# Substitutions in a nanobody designed against a Dps protein

The target was the DNA protection during starvation protein (Dps) from Endozoicomonadaceae, a member of a ferritin-like bacterial family. The binding site comprised a largely helical surface and an adjoining loop, with charged side chains interspersed among nonpolar ones.

Target sequence: MSNTIEKLNVVLANANVLFTKLHNYHWHVKGPAFFQLHLKTEEYYTRFATMYDDVAERILQLEGKPLVTLKDILAKATILEEEKTEFSVEYILKSIMADFKEMQMQFQAISADEATDDITRAYTDEQIGLIEKDLWMLKSSL

Starting nanobody (VHH): QVQLVETGGGLVQPGGSLRLSCTASGFDVEDDVLTWYRQAPGKQRELVAVIRGEDDYTNYTDSVRGRFTISRDNTKNMVYLQMNSLKPEDTAVYYCNVPVYDSWGQGTQVTVSS

Here is the predicted structure of the unmutated complex.
């Protein structure tokens, strides 16, 4: 139960970091497929904004405490921030794939834990499926 | 064909050091994100360290920060994990991974014990 909340807080933290990171890519992408990546990164960060809120509210429904400061978010996130503003399209694609794989593994850990309640598991399973589609689309772009 | 092979694991006393190597073939480590993960008995795999392509930016989970160093040698196509000040809590199978190819090595056992 508390282990579920701790894992959800990692997901929450990663969603927040990805929101910022994907905006960086959205603003600074150059080169082949600019229009597609500009639109796709917006689609992604919009989904992570929704995920951030959904996960925080699920934590509250489980009577947990979601992370509420950027300091605590950065301390818990396992996804790296992006400090560069110049990068190739290939770099962006590979970076997003790595981050999405890490997020998928966080969701898989929640889903595989027998202590996870069925409602949280259903949410994480749904997110795993969405991320699998994202990874397929990203890989197809390389 | 993409392949990753981890070597360098072993038995070491607390406070000791080990260097893990990940030999990559089928792609260039210079351009990709590579990660080290570990899995202790009865636990889920956890991220240990990440190195990004292009700029060699590194990051670590808090439990190993300051003790472990990830690096790469592009001419040998290898990624390393230097592990210093080892603790019993570091006992695990260590895996290297390249997410782009959804590829994992077989793992190498690190045991930290008196």

Residues were numbered sequentially along each chain, without an antibody numbering scheme. All structures and binding outcomes came from computation, and none was measured. Each mutant was built on and compared with the best design so far, called the current lead.

## CDR contacts with the helix and adjoining loop

The first mutant had arginine in place of Asp32 (CDR1) and threonine in place of Asn59 (CDR2). Asp32 had formed a salt bridge with target Lys94, and Asn59 had rested against target Leu80. The predicted effect was strongly negative. No reliable binding pose emerged. Placing a positive charge beside Lys94 was a plausible cause, although the substitutions were not tested separately.

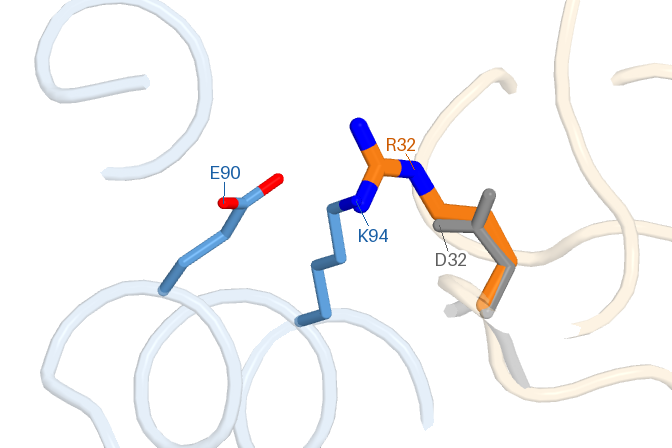
Arginine (orange) in place of Asp32 (gray) near target Glu90 and Lys94 (blue), with the mutant laid onto the earlier pose. Throughout, dashed lines are the polar contacts of just the one model drawn; some don't hold up in repeat predictions, and the text doesn't count them.

Valine was next put in place of Pro99, a CDR3 residue lying against target Ala98 and Lys101. Predicted binding was essentially unchanged, and the starting design was kept. Valine retained both contacts and added target Met97, suggesting that another compact nonpolar residue fitted here without offering an advantage.

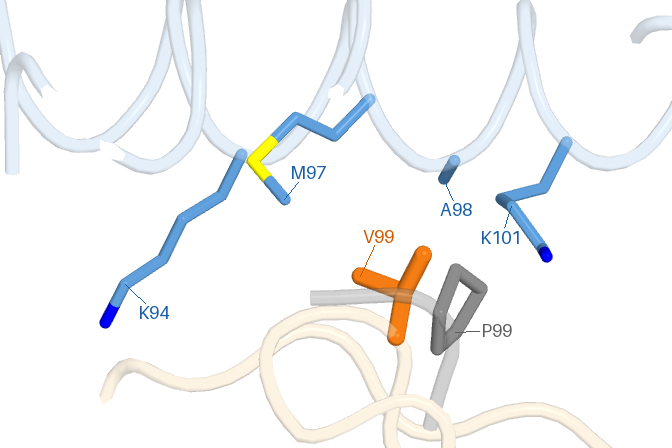
Valine in place of Pro99, with target Lys94, Met97, Ala98 and Lys101.

Another mutant combined lysine in place of Asp32 with proline in place of Asp102 (CDR3). The aspartates had formed salt bridges with target Lys94 and Lys101, respectively. It was predicted to bind far worse and could not be placed on the target with confidence. Removing both acidic partners, and turning one into a like charge, probably suited these lysines poorly.

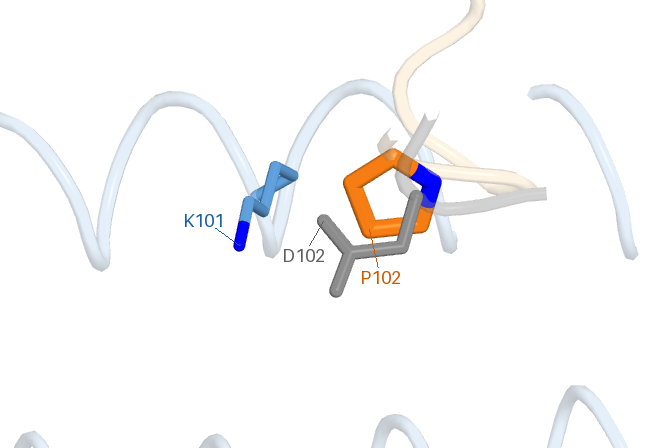
Proline in place of Asp102 near target Lys101, with the mutant laid onto the earlier pose.

Threonine in place of Tyr57 (CDR2) was paired with tyrosine in place of Val100 (CDR3). Tyr57 had contacted target Leu80, and Val100 target Lys94. The pair was computed to be favorable, and this mutant became the current lead. Thr57 only grazed target Lys84, whereas Tyr100 lay against target Lys94, Met97, Lys139 and Leu142. Binder Pro99 lost contact with target Lys101. The ring may have helped by covering nonpolar side chains and the hydrocarbon stems of the lysines, but its contribution was not isolated.

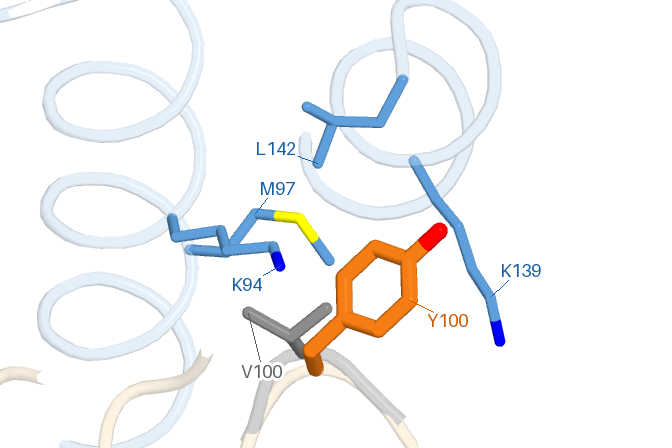
Tyrosine in place of Val100, with target Lys94, Met97, Lys139 and Leu142.

The next mutant carried threonine in place of Arg52 (CDR2) and tyrosine in place of Asp102. Arg52, though close to the positive target Lys21, had formed a salt bridge with target Glu82 and both packed against and hydrogen-bonded to target Tyr91. Asp102 had paired with target Lys101. By the score, the mutant was inferior. Thr52 kept only the Tyr91 packing, while Tyr102 reached target Met97, Leu135 and Lys139 and hydrogen-bonded to the Leu135 backbone. These contacts apparently did not compensate for the lost salt bridges, which also included that of binder Glu54 with target Lys84.

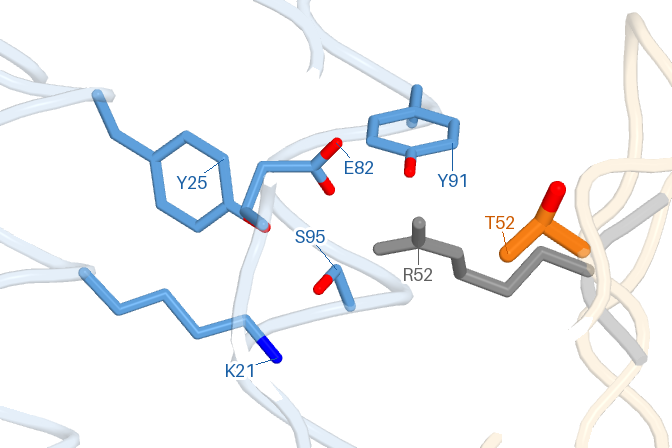
Threonine in place of Arg52, with target Lys21, Tyr25, Glu82, Tyr91 and Ser95.

## CDR3 and CDR1 around target Lys94

Lysine was tested alone in place of Tyr100, whose ring had spanned target Lys94, Met97, Lys139 and Leu142. The substitution was computed to be highly unfavorable. Lys100 still touched Lys94 and Leu142 but lost the other partners, and it brought a positive charge close to Lys94. Repulsion and reduced nonpolar coverage probably both contributed.

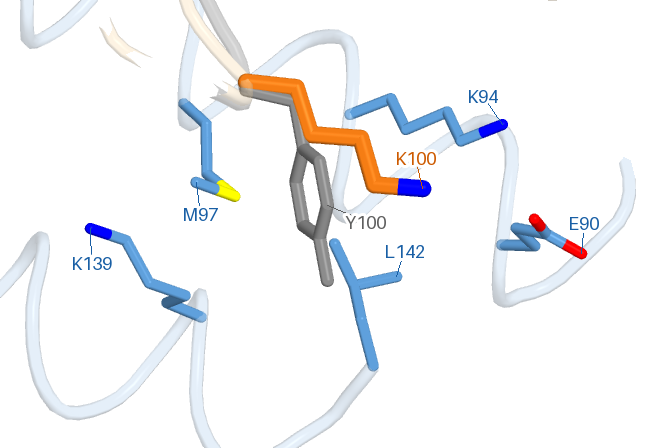
Lysine in place of Tyr100, with target Glu90, Lys94, Met97, Lys139 and Leu142.

Phenylalanine in place of Tyr100, on that same patch, was combined with tyrosine in place of Asp31 (CDR1), whose backbone had hydrogen-bonded to target Lys94. The predicted effect was neutral, and neither substitution was retained. Phe100 reproduced the tyrosine's contacts and Tyr31 kept the backbone bond, so the hydroxyl at position 100 appeared dispensable.

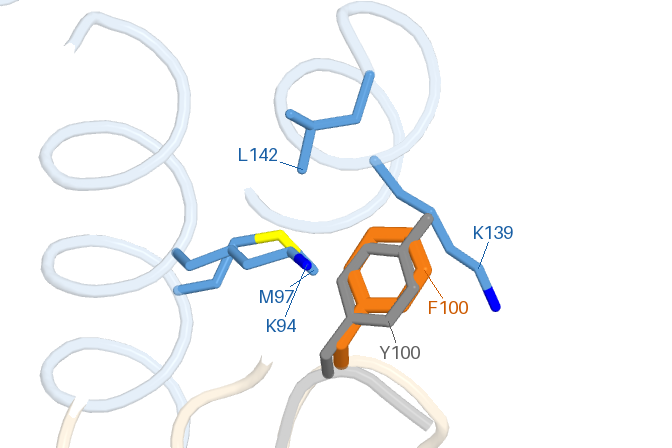
Phenylalanine in place of Tyr100, with target Lys94, Met97, Lys139 and Leu142.

Threonine in place of Asp31 altered the same backbone-bonded position alone. This mutant was comparable to the current lead by the score and did not replace it. Thr31 only brushed target Glu90 and Lys94, which suggested that the lost hydrogen bond mattered little.

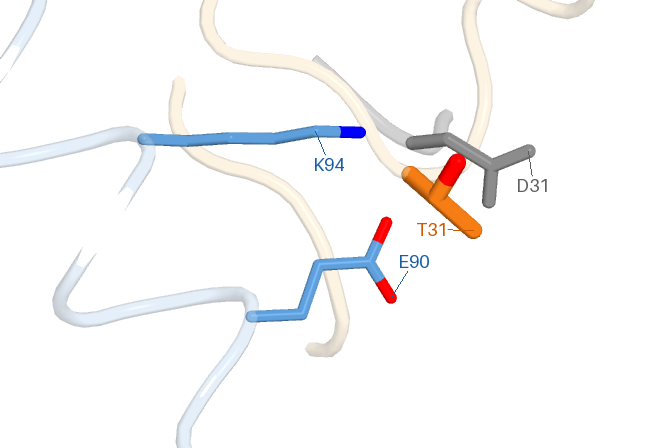
Threonine in place of Asp31, with target Glu90 and Lys94.

## The target's Leu80 loop and the edge of the site

Isoleucine was introduced in place of Asn59, which had rested on target Leu80. The mutant was predicted to bind worse. Ile59 contacted the target from Ala77 through Leu80, and binder Arg52 gained a hydrogen bond to the backbone of target Glu81. The added contacts did not explain the decline, though a polar side chain may have been better suited to the loop's backbone.

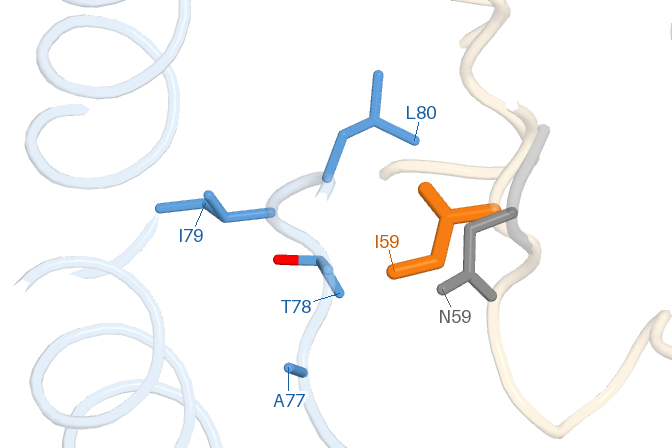
Isoleucine in place of Asn59, with target Ala77, Thr78, Ile79 and Leu80 and the old binder laid onto the new pose.

Asparagine in place of Asp31 was then paired with tryptophan in place of Tyr101 (CDR3). The backbone of Asp31 had bonded to target Lys94, and Tyr101 had made only glancing contact with target Lys139. The predicted effect was positive, making this mutant the current lead. Both new residues behaved like their predecessors. Elsewhere, binder Pro99 regained target Lys101, Asp32 lost its packing on target Lys94, and Arg52 lost its salt bridge with target Glu82. The contacts offered no clear reason for the gain, and neither substitution could be credited alone.

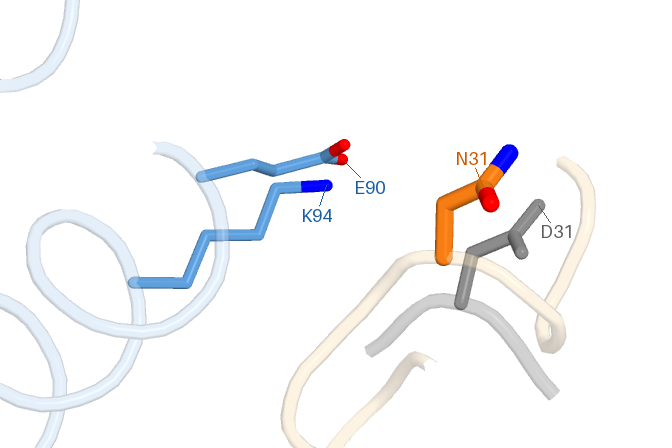
Asparagine in place of Asp31, with target Glu90 and Lys94.

## CDR2 beside target Tyr91

Leucine in place of Arg52 was combined with threonine in place of Asp102. In the current lead, Arg52 lay against target Tyr91, near Lys21, and hydrogen-bonded to target Ser95, while Asp102 bridged to target Lys101. Binding was predicted to be much worse. Neither new residue maintained contact with the target, and binder Gln44 and Glu54 lost hydrogen bonds to target Gln106 and Ser88, respectively. The loss of polar anchors in both loops was a likely explanation.

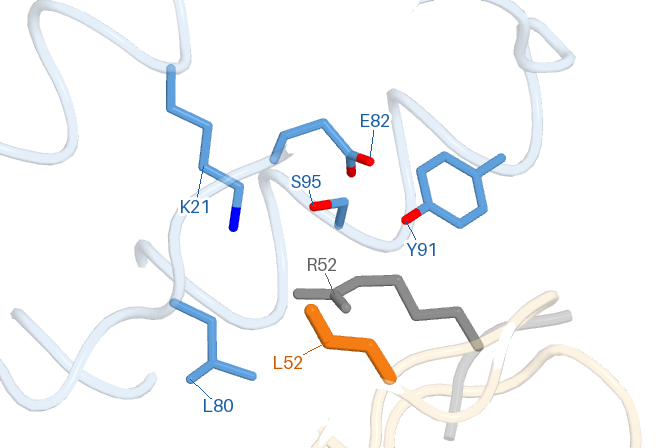
Leucine in place of Arg52, with target Lys21, Leu80, Glu82, Tyr91 and Ser95.

Lysine in place of Arg52 was the sole substitution in the next mutant, again at the residue touching target Tyr91 and Ser95. This design was far superior by the score and became the current lead. Lys52 kept those interactions, also packed against Ser95, and restored the salt bridge with target Glu82. It remained near target Lys21, and binder Asn31 and Glu54 lost hydrogen bonds to target Lys94 and Ser88, respectively. Because arginine had reached Glu82 in earlier designs, the advantage may have lain in how the smaller amino group fitted between Glu82 and Ser95.

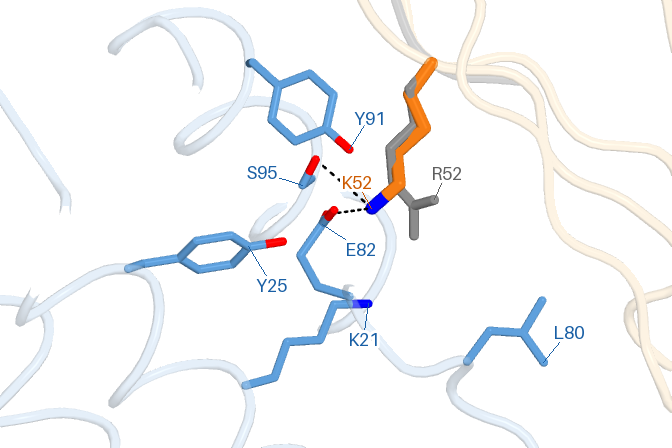
Lysine in place of Arg52, with target Lys21, Tyr25, Leu80, Glu82, Tyr91 and Ser95.

## CDR3 beside target Met97 and Lys101

Serine in place of Asn31 accompanied phenylalanine in place of Tyr100. Asn31 had skimmed target Glu90 and Lys94. Tyr100 had covered target Met97, Lys139 and Leu142, with its backbone hydrogen-bonded to Lys139. The computed effect was negligible, so the current lead was kept. Ser31 remained peripheral, and Phe100 preserved the tyrosine's interactions while adding Lys94, again suggesting that either ring sufficed.

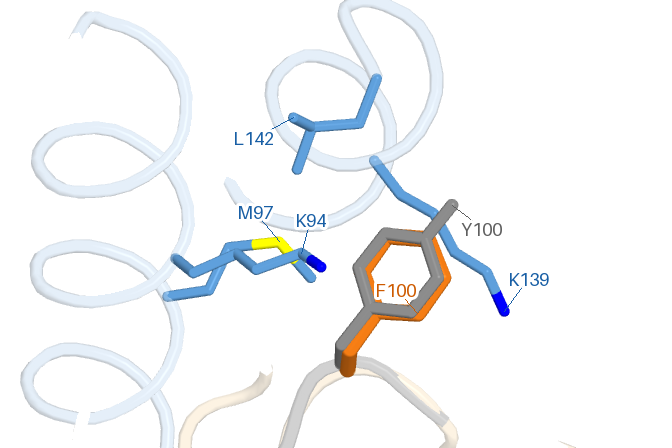
Phenylalanine in place of Tyr100, with target Lys94, Met97, Lys139 and Leu142.

Glutamine was placed at the position of Pro99, which had contacted target Ala98. This substitution was computed to be unfavorable. Gln99 touched target Met97, Ala98 and Lys101, as the tolerated valine had done. The cost may therefore have come from putting a longer, polar side chain against a largely nonpolar surface.

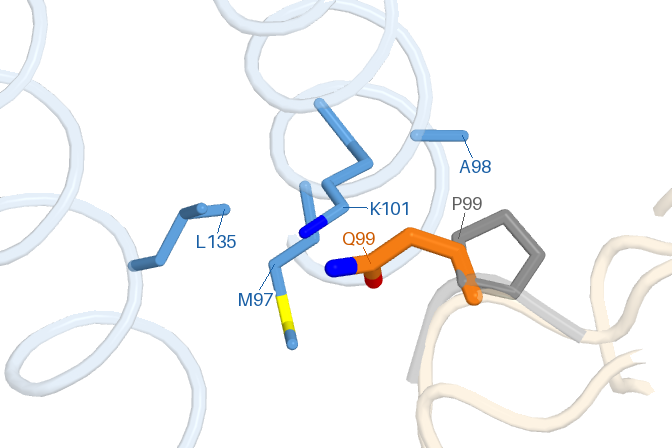
Glutamine in place of Pro99, with target Met97, Ala98, Lys101 and Leu135.

Phenylalanine in place of Tyr100 was also combined with proline in place of Asp102. The tyrosine had covered target Met97, Lys139 and Leu142, and the aspartate had bridged to target Lys101. The predicted effect was negative. Phe100 retained only Lys139 and Pro102 made no stable contact, although binder Asn97 and the Val98 backbone gained hydrogen bonds to Lys101. Since phenylalanine had been tolerated in other mutants, proline was the likelier cause, perhaps by removing the salt bridge and reshaping CDR3.

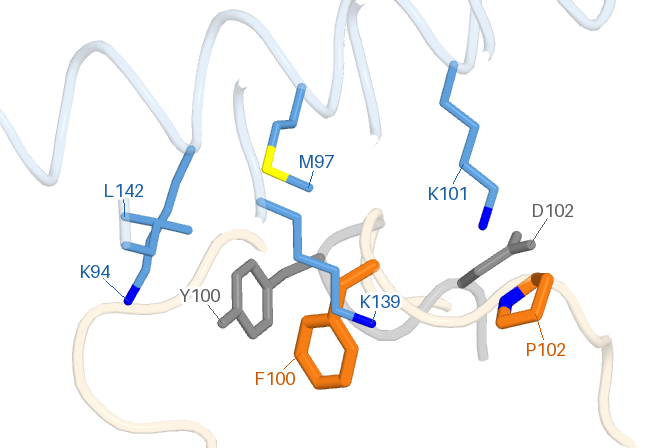
Phenylalanine in place of Tyr100 and proline in place of Asp102, with target Lys94, Met97, Lys101, Lys139 and Leu142.

## The complete interface

The best design was the Lys52 mutant, which also carried Asn31, Thr57, Tyr100 and Trp101. It was predicted to bind far better than the starting nanobody, and its interface was modelled with confidence.

Final sequence: QVQLVETGGGLVQPGGSLRLSCTASGFDVENDVLTWYRQAPGKQRELVAVIKGEDDTTNYTDSVRGRFTISRDNTKNMVYLQMNSLKPEDTAVYYCNVPYWDSWGQGTQVTVSS

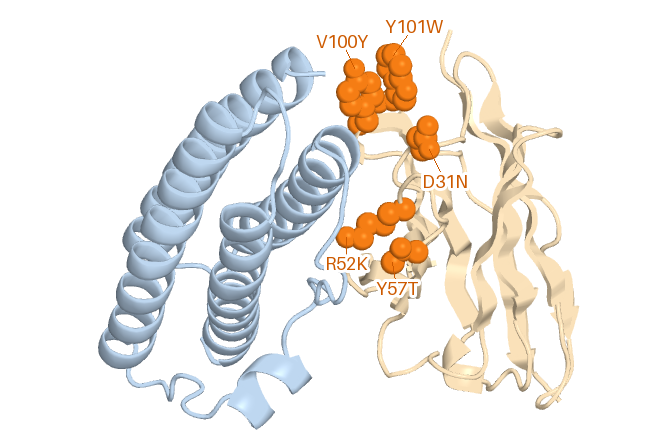
The final complex, with the target in pale blue, the binder in pale orange and side chains that differ from the start as orange spheres.

The predictions favored lysine at binder position 52, engaging target Glu82, Tyr91 and Ser95, and tyrosine or phenylalanine at 100, covering target Met97, Lys139 and Leu142. They also favored keeping Asp32 and Asp102 opposite target Lys94 and Lys101, although these aspartates were only ever replaced alongside other substitutions. Position 99 suited a compact nonpolar residue over target Ala98, position 59 suited asparagine beside the target's Leu80 loop, and position 31 tolerated varied side chains. The untested framework residues Tyr37, Gln44, Arg45 and Trp104 completed the interface against target Glu102, Met105, Gln106 and Ala109.

The predictions argued against positive charge near target Lys94, uncharged replacements at binder positions 52 and 102, glutamine at 99 and isoleucine at 59. They favored side chains matched to the local charge and polarity over those that simply touched more of the target.